# Fitting an antibody to ArsR

The starting design is an antibody Fv modelled against helices and neighbouring loops of the bacterial regulatory protein ArsR.

Target: MATDPLSLTFAALADPTRRAILARLADGPATVKELSAPFAMTGPAVSKHLKVLERAGLICRGRDAQWRPCTLDAAPLRQVAEWAEPYRRFWMR

Starting design: VH: EVQLQQPGPVLVKPGPSVKISCKASGFTITYYGIHWVKQSHGKSLEWIGLVISVFGAAYYNQQFKGKATLTVDTSSSTAYMDLNSLTSEDSAVYYCTRMWLLGRDEPVWGTGTTVTVSS VL: QIVLTQSPALMAASPGEKVTITCSVSSSVDAKYFHWYQQKSETSPKPWIYGASNLASGVPVRFSGSGSGTSYSLTISSMEAEDAATYYCQQNYSSPWTFGGGTKLEIK

The two are predicted to dock like this:
């Protein structure tokens, strides 16, 4: 049952659509409608991706009743970078 | 040094299209959004849209949907904007930019391309 | 669409004078996504103040920014000739991202 935070982050990042969503959120907040625009996906399909990202702590949802934008939370990405850092020596020249 | 290089002035006739390049140097274009902004003479700056290179995903200001097409070629580190069906209202300076990113990476603006559409 | 209204559109100031430029926003935005740019004649805009109050690299400390919600300002404590430029406010909180109409600041 216990899914550690790093495993949730890797699972969330293992999808190209979710990585594209994170890249968009690096440039500022976006609603579900805006995030859906470049994909051949429905709003509900995008919302499913957003739930995976939110569970991993990679995004936050807005609190405005009419305006509910997603924003990037990069803290879990720091954990990924720290996990990978000891391996840097294998591709350093 | 981080740079976005654009071509110099372009003079075109109404009707056809123009494609403006934006070559990135000093950073890896792959993980950044490249934005495009229009500045008409005597008018404010207008955001056209954003392209993200990972999937060629583009996000547009509704006012420019159908007018502008944003693409990116990661192998050449170059973003492109294609303006179609040119009219005199398209005459402006067009900038590509890597906009503000959460207080860490300052915006970088391209050198600007003046497009003049005249009969 | 969020409209940014700058005031004044044009002003002049003598060296040493305090300058304040304002930007009204049609609906509340988070200050982290509110910014100022400086543009001089025939050049690209330069980042100037980000997140409403943080100076971009190389910006003199005589500049400051403040505000929240629907009201923001840029202040120059003591005008210098090099500060003559057009200043634009910008928000990237809500798509489409929008700019103010600009304030052209001239030196007397």

Antibody residues carry H: or L: for the heavy or light chain, each numbered sequentially, and unprefixed residues are ArsR's. Every structure and binding outcome here comes from computation, not experiment.

The heavy chain's CDR-H2 loop lies across A20, A23, R24 and P38, while CDR-H3 reaches A26. The light chain covers P29, E34 and W67. Both chains meet at D27, which hydrogen bonds to H:H35 and, through its backbone, to L:N92. Each variant is compared with the baseline, the best design so far.

## CDR-H2 and the surrounding loops

Would H:Y59→M + L:Y33→M be a gain or a loss for binding? A predicted loss. In the baseline, H:Y59 rests against R24 and P38, and L:Y33 against P29. Flexible methionines may replace those flat rings poorly, but the variant has no reliable pose to confirm this.

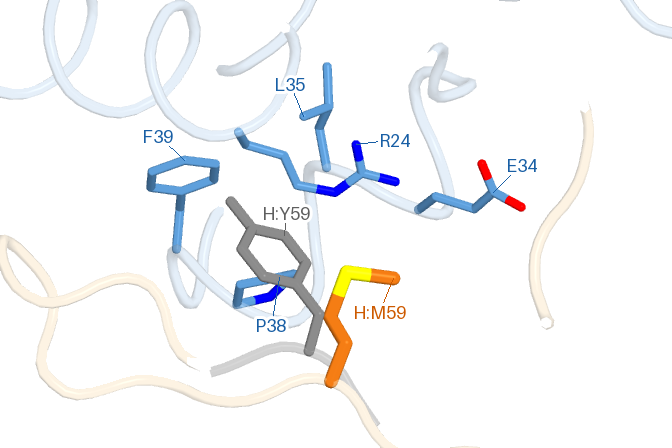
H:Y59→M near R24 and P38, with the old side chain gray, the new one orange and target residues blue. These views use one predicted model apiece and draw its polar contacts as dashes; some don't hold up in repeat predictions, and the text doesn't count them.

If I only have budget for improvements, does H:Y59→R + H:L102→S + L:Y93→K qualify? It doesn't; predicted binding falls steeply. The original H:L102 only grazes A26 and L72, as L:Y93 does P29 and W67. Suspicion therefore falls on replacing the more engaged H:Y59, although the new contacts are uncertain.

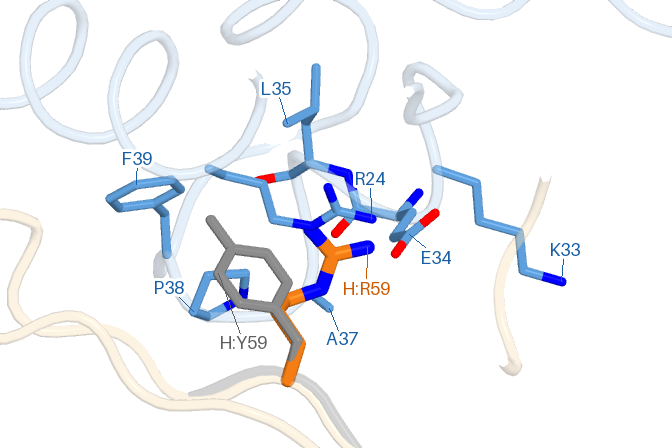
H:Y59→R laid onto the earlier design's pose, near R24, E34 and P38.

Is the effect of H:F55→L on affinity positive, negative or null? Positive, in the prediction. The phenylalanine leans on A20, whereas leucine settles against P16, T17 and F39. Nearby, H:V54 picks up P16 and H:Y59 picks up L35, suggesting that a smaller, branched hydrophobe lets the loop seat better. This variant becomes the baseline.

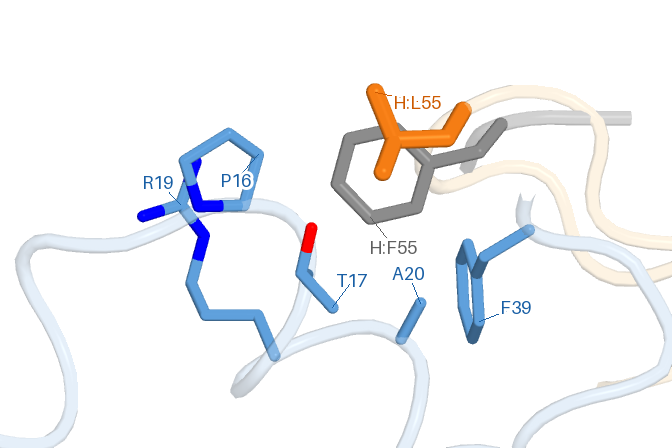
H:F55→L among P16, T17, A20 and F39.

Would ordering H:Y59→R alone give me a better binder? No, it is predicted to be much worse. The tyrosine now spans R24, E34, L35 and P38, and the arginine variant cannot be placed with confidence. Losing the ring and bringing a positive charge beside R24 could both hurt, even with acidic E34 nearby.

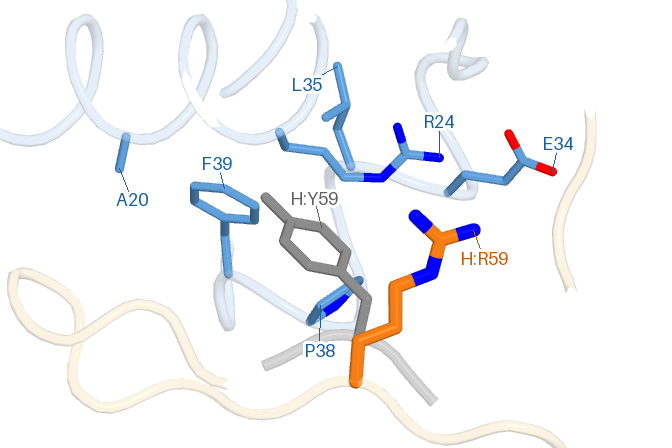
H:Y59→R beside R24, E34, L35 and P38.

Is H:L50→I + H:L55→A + H:Y59→S a gain or a loss? A large computed loss. The baseline's H:L50 only brushes R24 and D27, but H:L55 and H:Y59 cover the patches around F39 and P38. Alanine and serine are probably too short to do that, though there is no trustworthy pose to check.

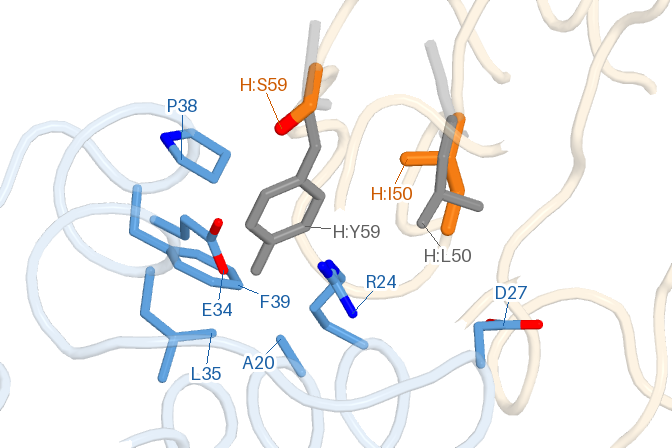
H:Y59→S and H:L50→I near R24, D27 and P38.

## CDR-H3 and its neighbours

Does H:L50→I + H:A58→G + H:L102→G earn a place in my budget? It doesn't; expected binding drops sharply. H:I50 meets D27 and position H:58 stays marginal, but H:G102 gives up the leucine's contact with L72. CDR-H2 also shifts: H:V54 and H:L55 leave P16, and H:L55 takes over P38 from H:A57. The glycines may loosen both loops.

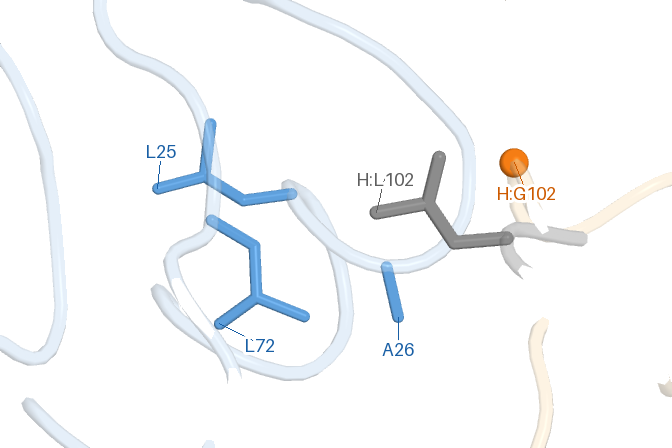
H:L102→G beside L25, A26 and L72.

Is the effect of H:Y59→P + H:L102→F positive, negative or null? Strongly negative for modelled affinity. H:F102 keeps L72 and adds A26, but H:P59 merely skims R24 and P38, and both H:V54 and H:L55 lose P16. Proline is the likelier cause, since it removes the aromatic surface and constrains the backbone.

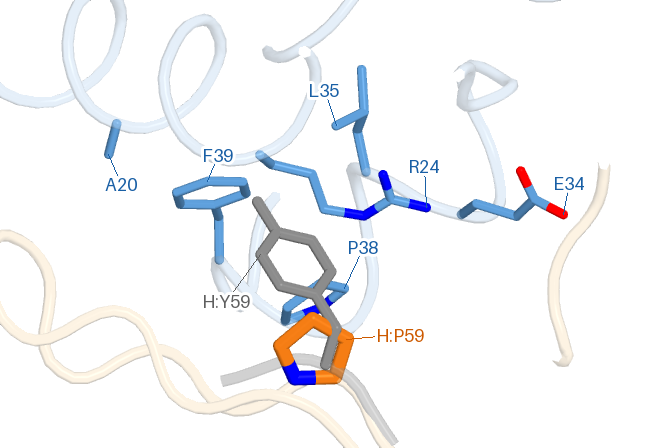
H:Y59→P facing R24, E34, L35 and P38.

Would ordering H:L101→F + L:S95→T get me a better binder? No, the prediction is roughly equivalent. H:F101 holds A26 but drops the leucine's contact with D27. L:T95 preserves the serine's hydrogen bond to E34 and adds packing there. These changes may offset each other or simply matter little, and neither is kept.

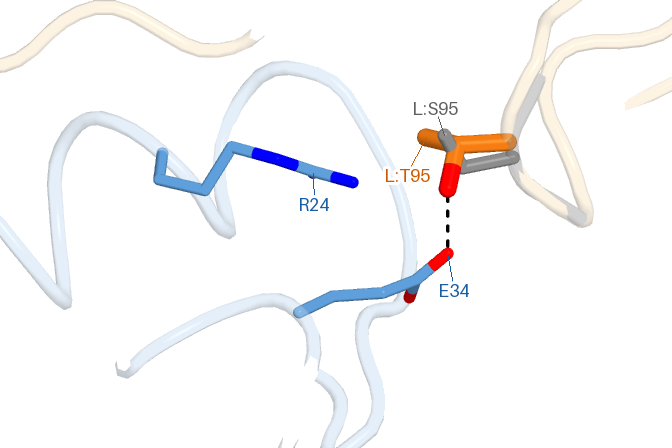
L:S95→T next to R24 and E34.

## Around R24 and P38

Would H:Y59→H be a gain or a loss? A loss in computed binding. Histidine still reaches R24 and P38, but no longer E34 or L35. A smaller, more polar ring seems to do only part of the tyrosine's job.

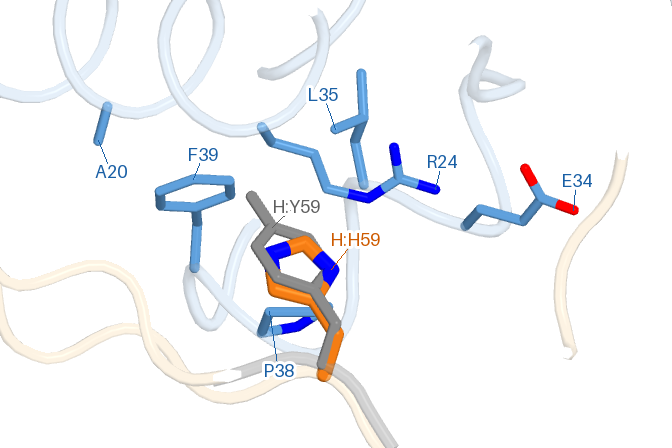
H:Y59→H with R24, E34, L35 and P38.

On a budget reserved for improvements, does H:I52→Y + L:F34→L qualify? It qualifies; predicted binding goes up. H:Y52 retains the isoleucine's packing against A23 and R24 while adding hydrogen bonds to D27 and the A23 backbone. Position L:34 has no steady target contact before or after, and L:Y93 slips off P29. The new hydroxyl plausibly explains the gain, but it is not tested alone. Both mutations enter the baseline.

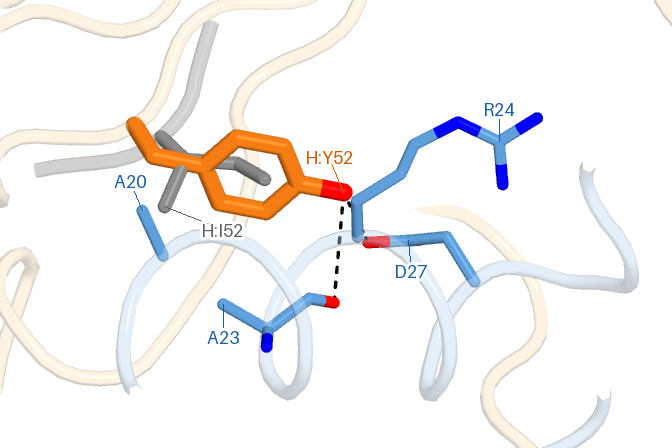
H:I52→Y beside A23, R24 and D27.

Is the effect of H:A58→V + H:R104→L positive, negative or null? About null for predicted affinity. Either side chain at H:58 hardly reaches P38, and neither at H:104 steadily engages ArsR. A backbone hydrogen bond between H:L102 and A26 disappears without an evident net cost. The baseline stays.

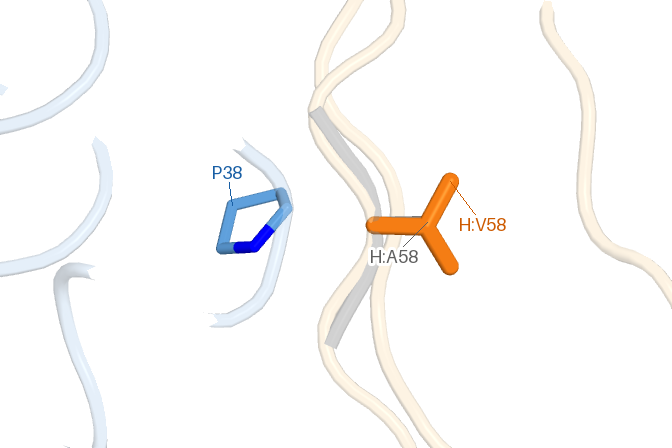
H:A58→V near P38.

Would ordering H:Y59→R on this baseline give me a better binder? No, again a far worse one in the prediction. The tyrosine's spread across R24, E34, L35 and P38 gives way to an uncertain pose. The added hydrogen bonds from H:Y52 apparently cannot compensate.

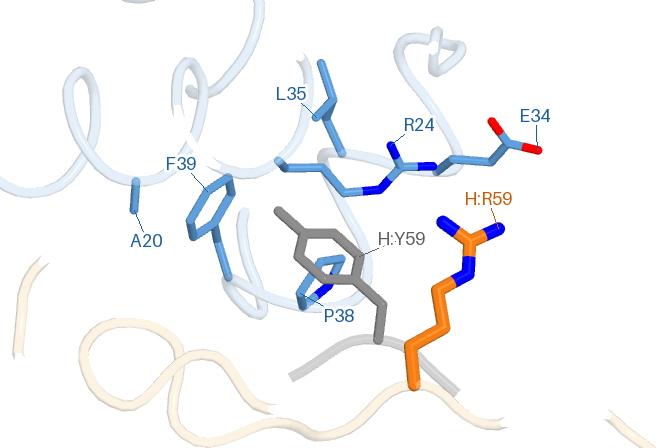
H:Y59→R among R24, E34, L35 and P38.

## CDR-L3 and the heavy-chain loops

Is L:N92→L + L:Y93→L a gain or a loss? A modelled loss. Leucine's side chain cannot reproduce the asparagine's hydrogen bond to the D27 backbone, and position L:93 trades W67 for P29. The bonds from L:S95 to E34 and H:L102 to A26 also vanish, so the disturbance seems to spread beyond the mutated sites.

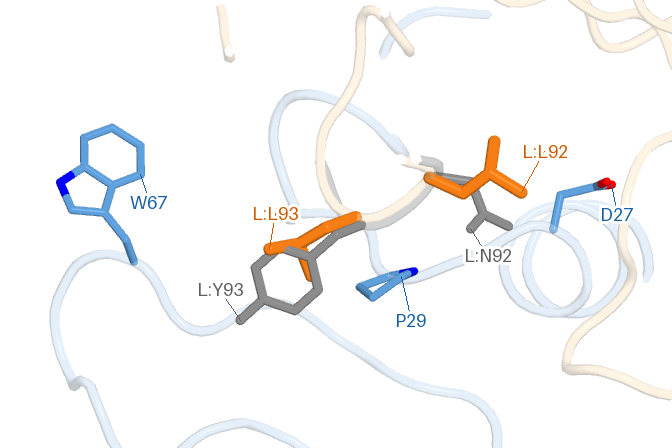
L:N92→L and L:Y93→L around D27, P29 and W67.

Is H:L55→M + H:Y59→I + L:Y33→F worth my budget? It isn't; computed binding falls a long way. H:M55 keeps F39 but exchanges P16 and T17 for A20 and P38, while H:I59 retains only P38. L:F33 adds G28 to P29 and L:Y93 regains P29, yet H:A57 loses P38 and L:S95 its bond to E34. Reduced coverage at H:59 probably contributes, as it appears to with histidine.

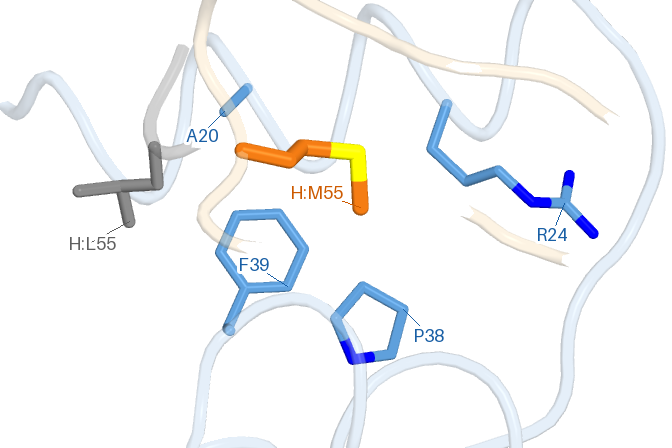
H:L55→M near A20, P38 and F39, with the old binder laid onto the new pose.

Is the effect of H:L50→R + H:A57→F positive, negative or null? Strongly negative for expected affinity. In the baseline, H:L50 lies at the edge of R24 and D27, and little H:A57 fits against P38 and F39. Larger side chains may crowd these spots, and arginine may repel R24, but the variant's pose is too uncertain to tell.

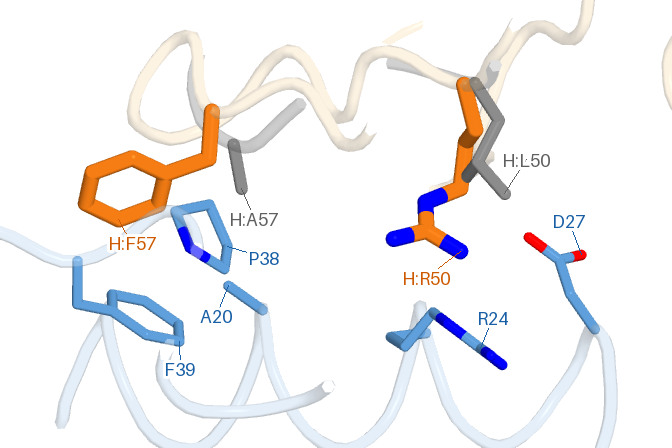
H:A57→F and H:L50→R near R24, D27, P38 and F39.

Would ordering L:W97→Y give me a better binder? No, a worse one by prediction. Tryptophan lies against R24 and D27, whereas tyrosine hydrogen bonds to R24 and the D27 backbone, and L:Y33 gains G28. Polar groups must shed water to form such bonds, which may be why they fail to repay the loss of the broad indole ring.

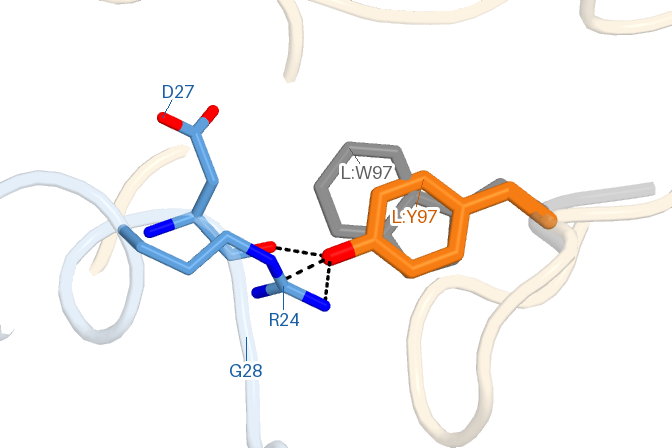
L:W97→Y beside R24, D27 and G28.

Would H:V54→I + H:A58→V + H:L101→R be a gain or a loss? A predicted gain. Each position keeps its partners: P16, R19 and A20 for H:54, a glancing touch of P38 for H:58, and A26 for H:101. Elsewhere, H:L50 closes onto D27. Isoleucine may fill its patch more fully, but the contacts do not reveal which mutation matters. All three are kept.

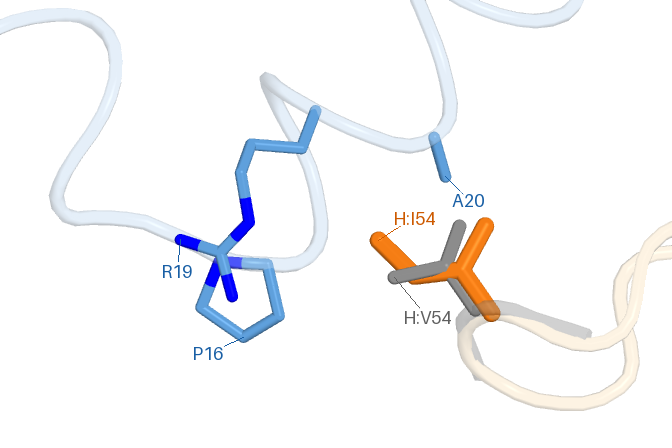
H:V54→I against P16, R19 and A20.

## What ArsR wants from a binder

The best design carries H:I52→Y + H:V54→I + H:F55→L + H:A58→V + H:L101→R + L:F34→L, and is predicted to bind far better than the start, with a confidently modelled interface.

Final design: VH: EVQLQQPGPVLVKPGPSVKISCKASGFTITYYGIHWVKQSHGKSLEWIGLVYSILGAVYYNQQFKGKATLTVDTSSSTAYMDLNSLTSEDSAVYYCTRMWRLGRDEPVWGTGTTVTVSS VL: QIVLTQSPALMAASPGEKVTITCSVSSSVDAKYLHWYQQKSETSPKPWIYGASNLASGVPVRFSGSGSGTSYSLTISSMEAEDAATYYCQQNYSSPWTFGGGTKLEIK

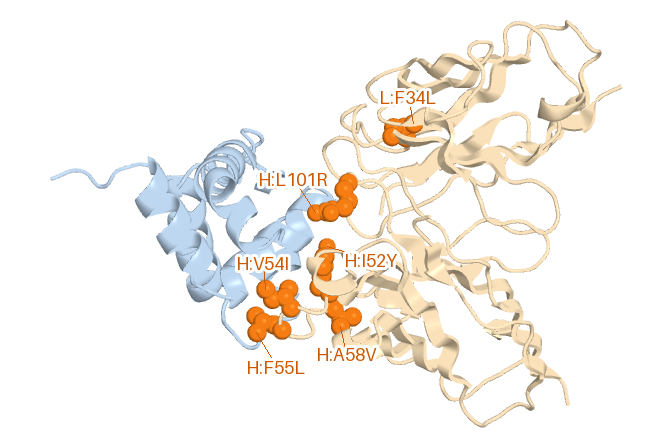
The final complex, with ArsR pale blue, the antibody pale orange and side chains that differ from the start as orange spheres.

The predictions favor a closely fitted CDR-H2. The clearest preferences are tyrosine at H:59, spanning R24, E34, L35 and P38, and leucine over phenylalanine at H:55, against P16, T17 and F39. Combined mutations also support tyrosine at H:52, which both packs and hydrogen bonds, and a branched hydrophobe at H:54.

Around D27, the favored design keeps polar partners at H:35 and L:92 and a broad tryptophan at L:97. A small hydroxyl side chain at L:95 serves E34, while leucine at H:102 reaches L72.

The predictions argue against shrinking H:Y59, replacing it with arginine, or trading the packing of L:W97 for hydrogen bonds. More tentatively, because these mutations come in groups, they discourage arginine at H:50, bulk at H:57, glycines at H:58 and H:102, and a nonpolar side chain at L:92.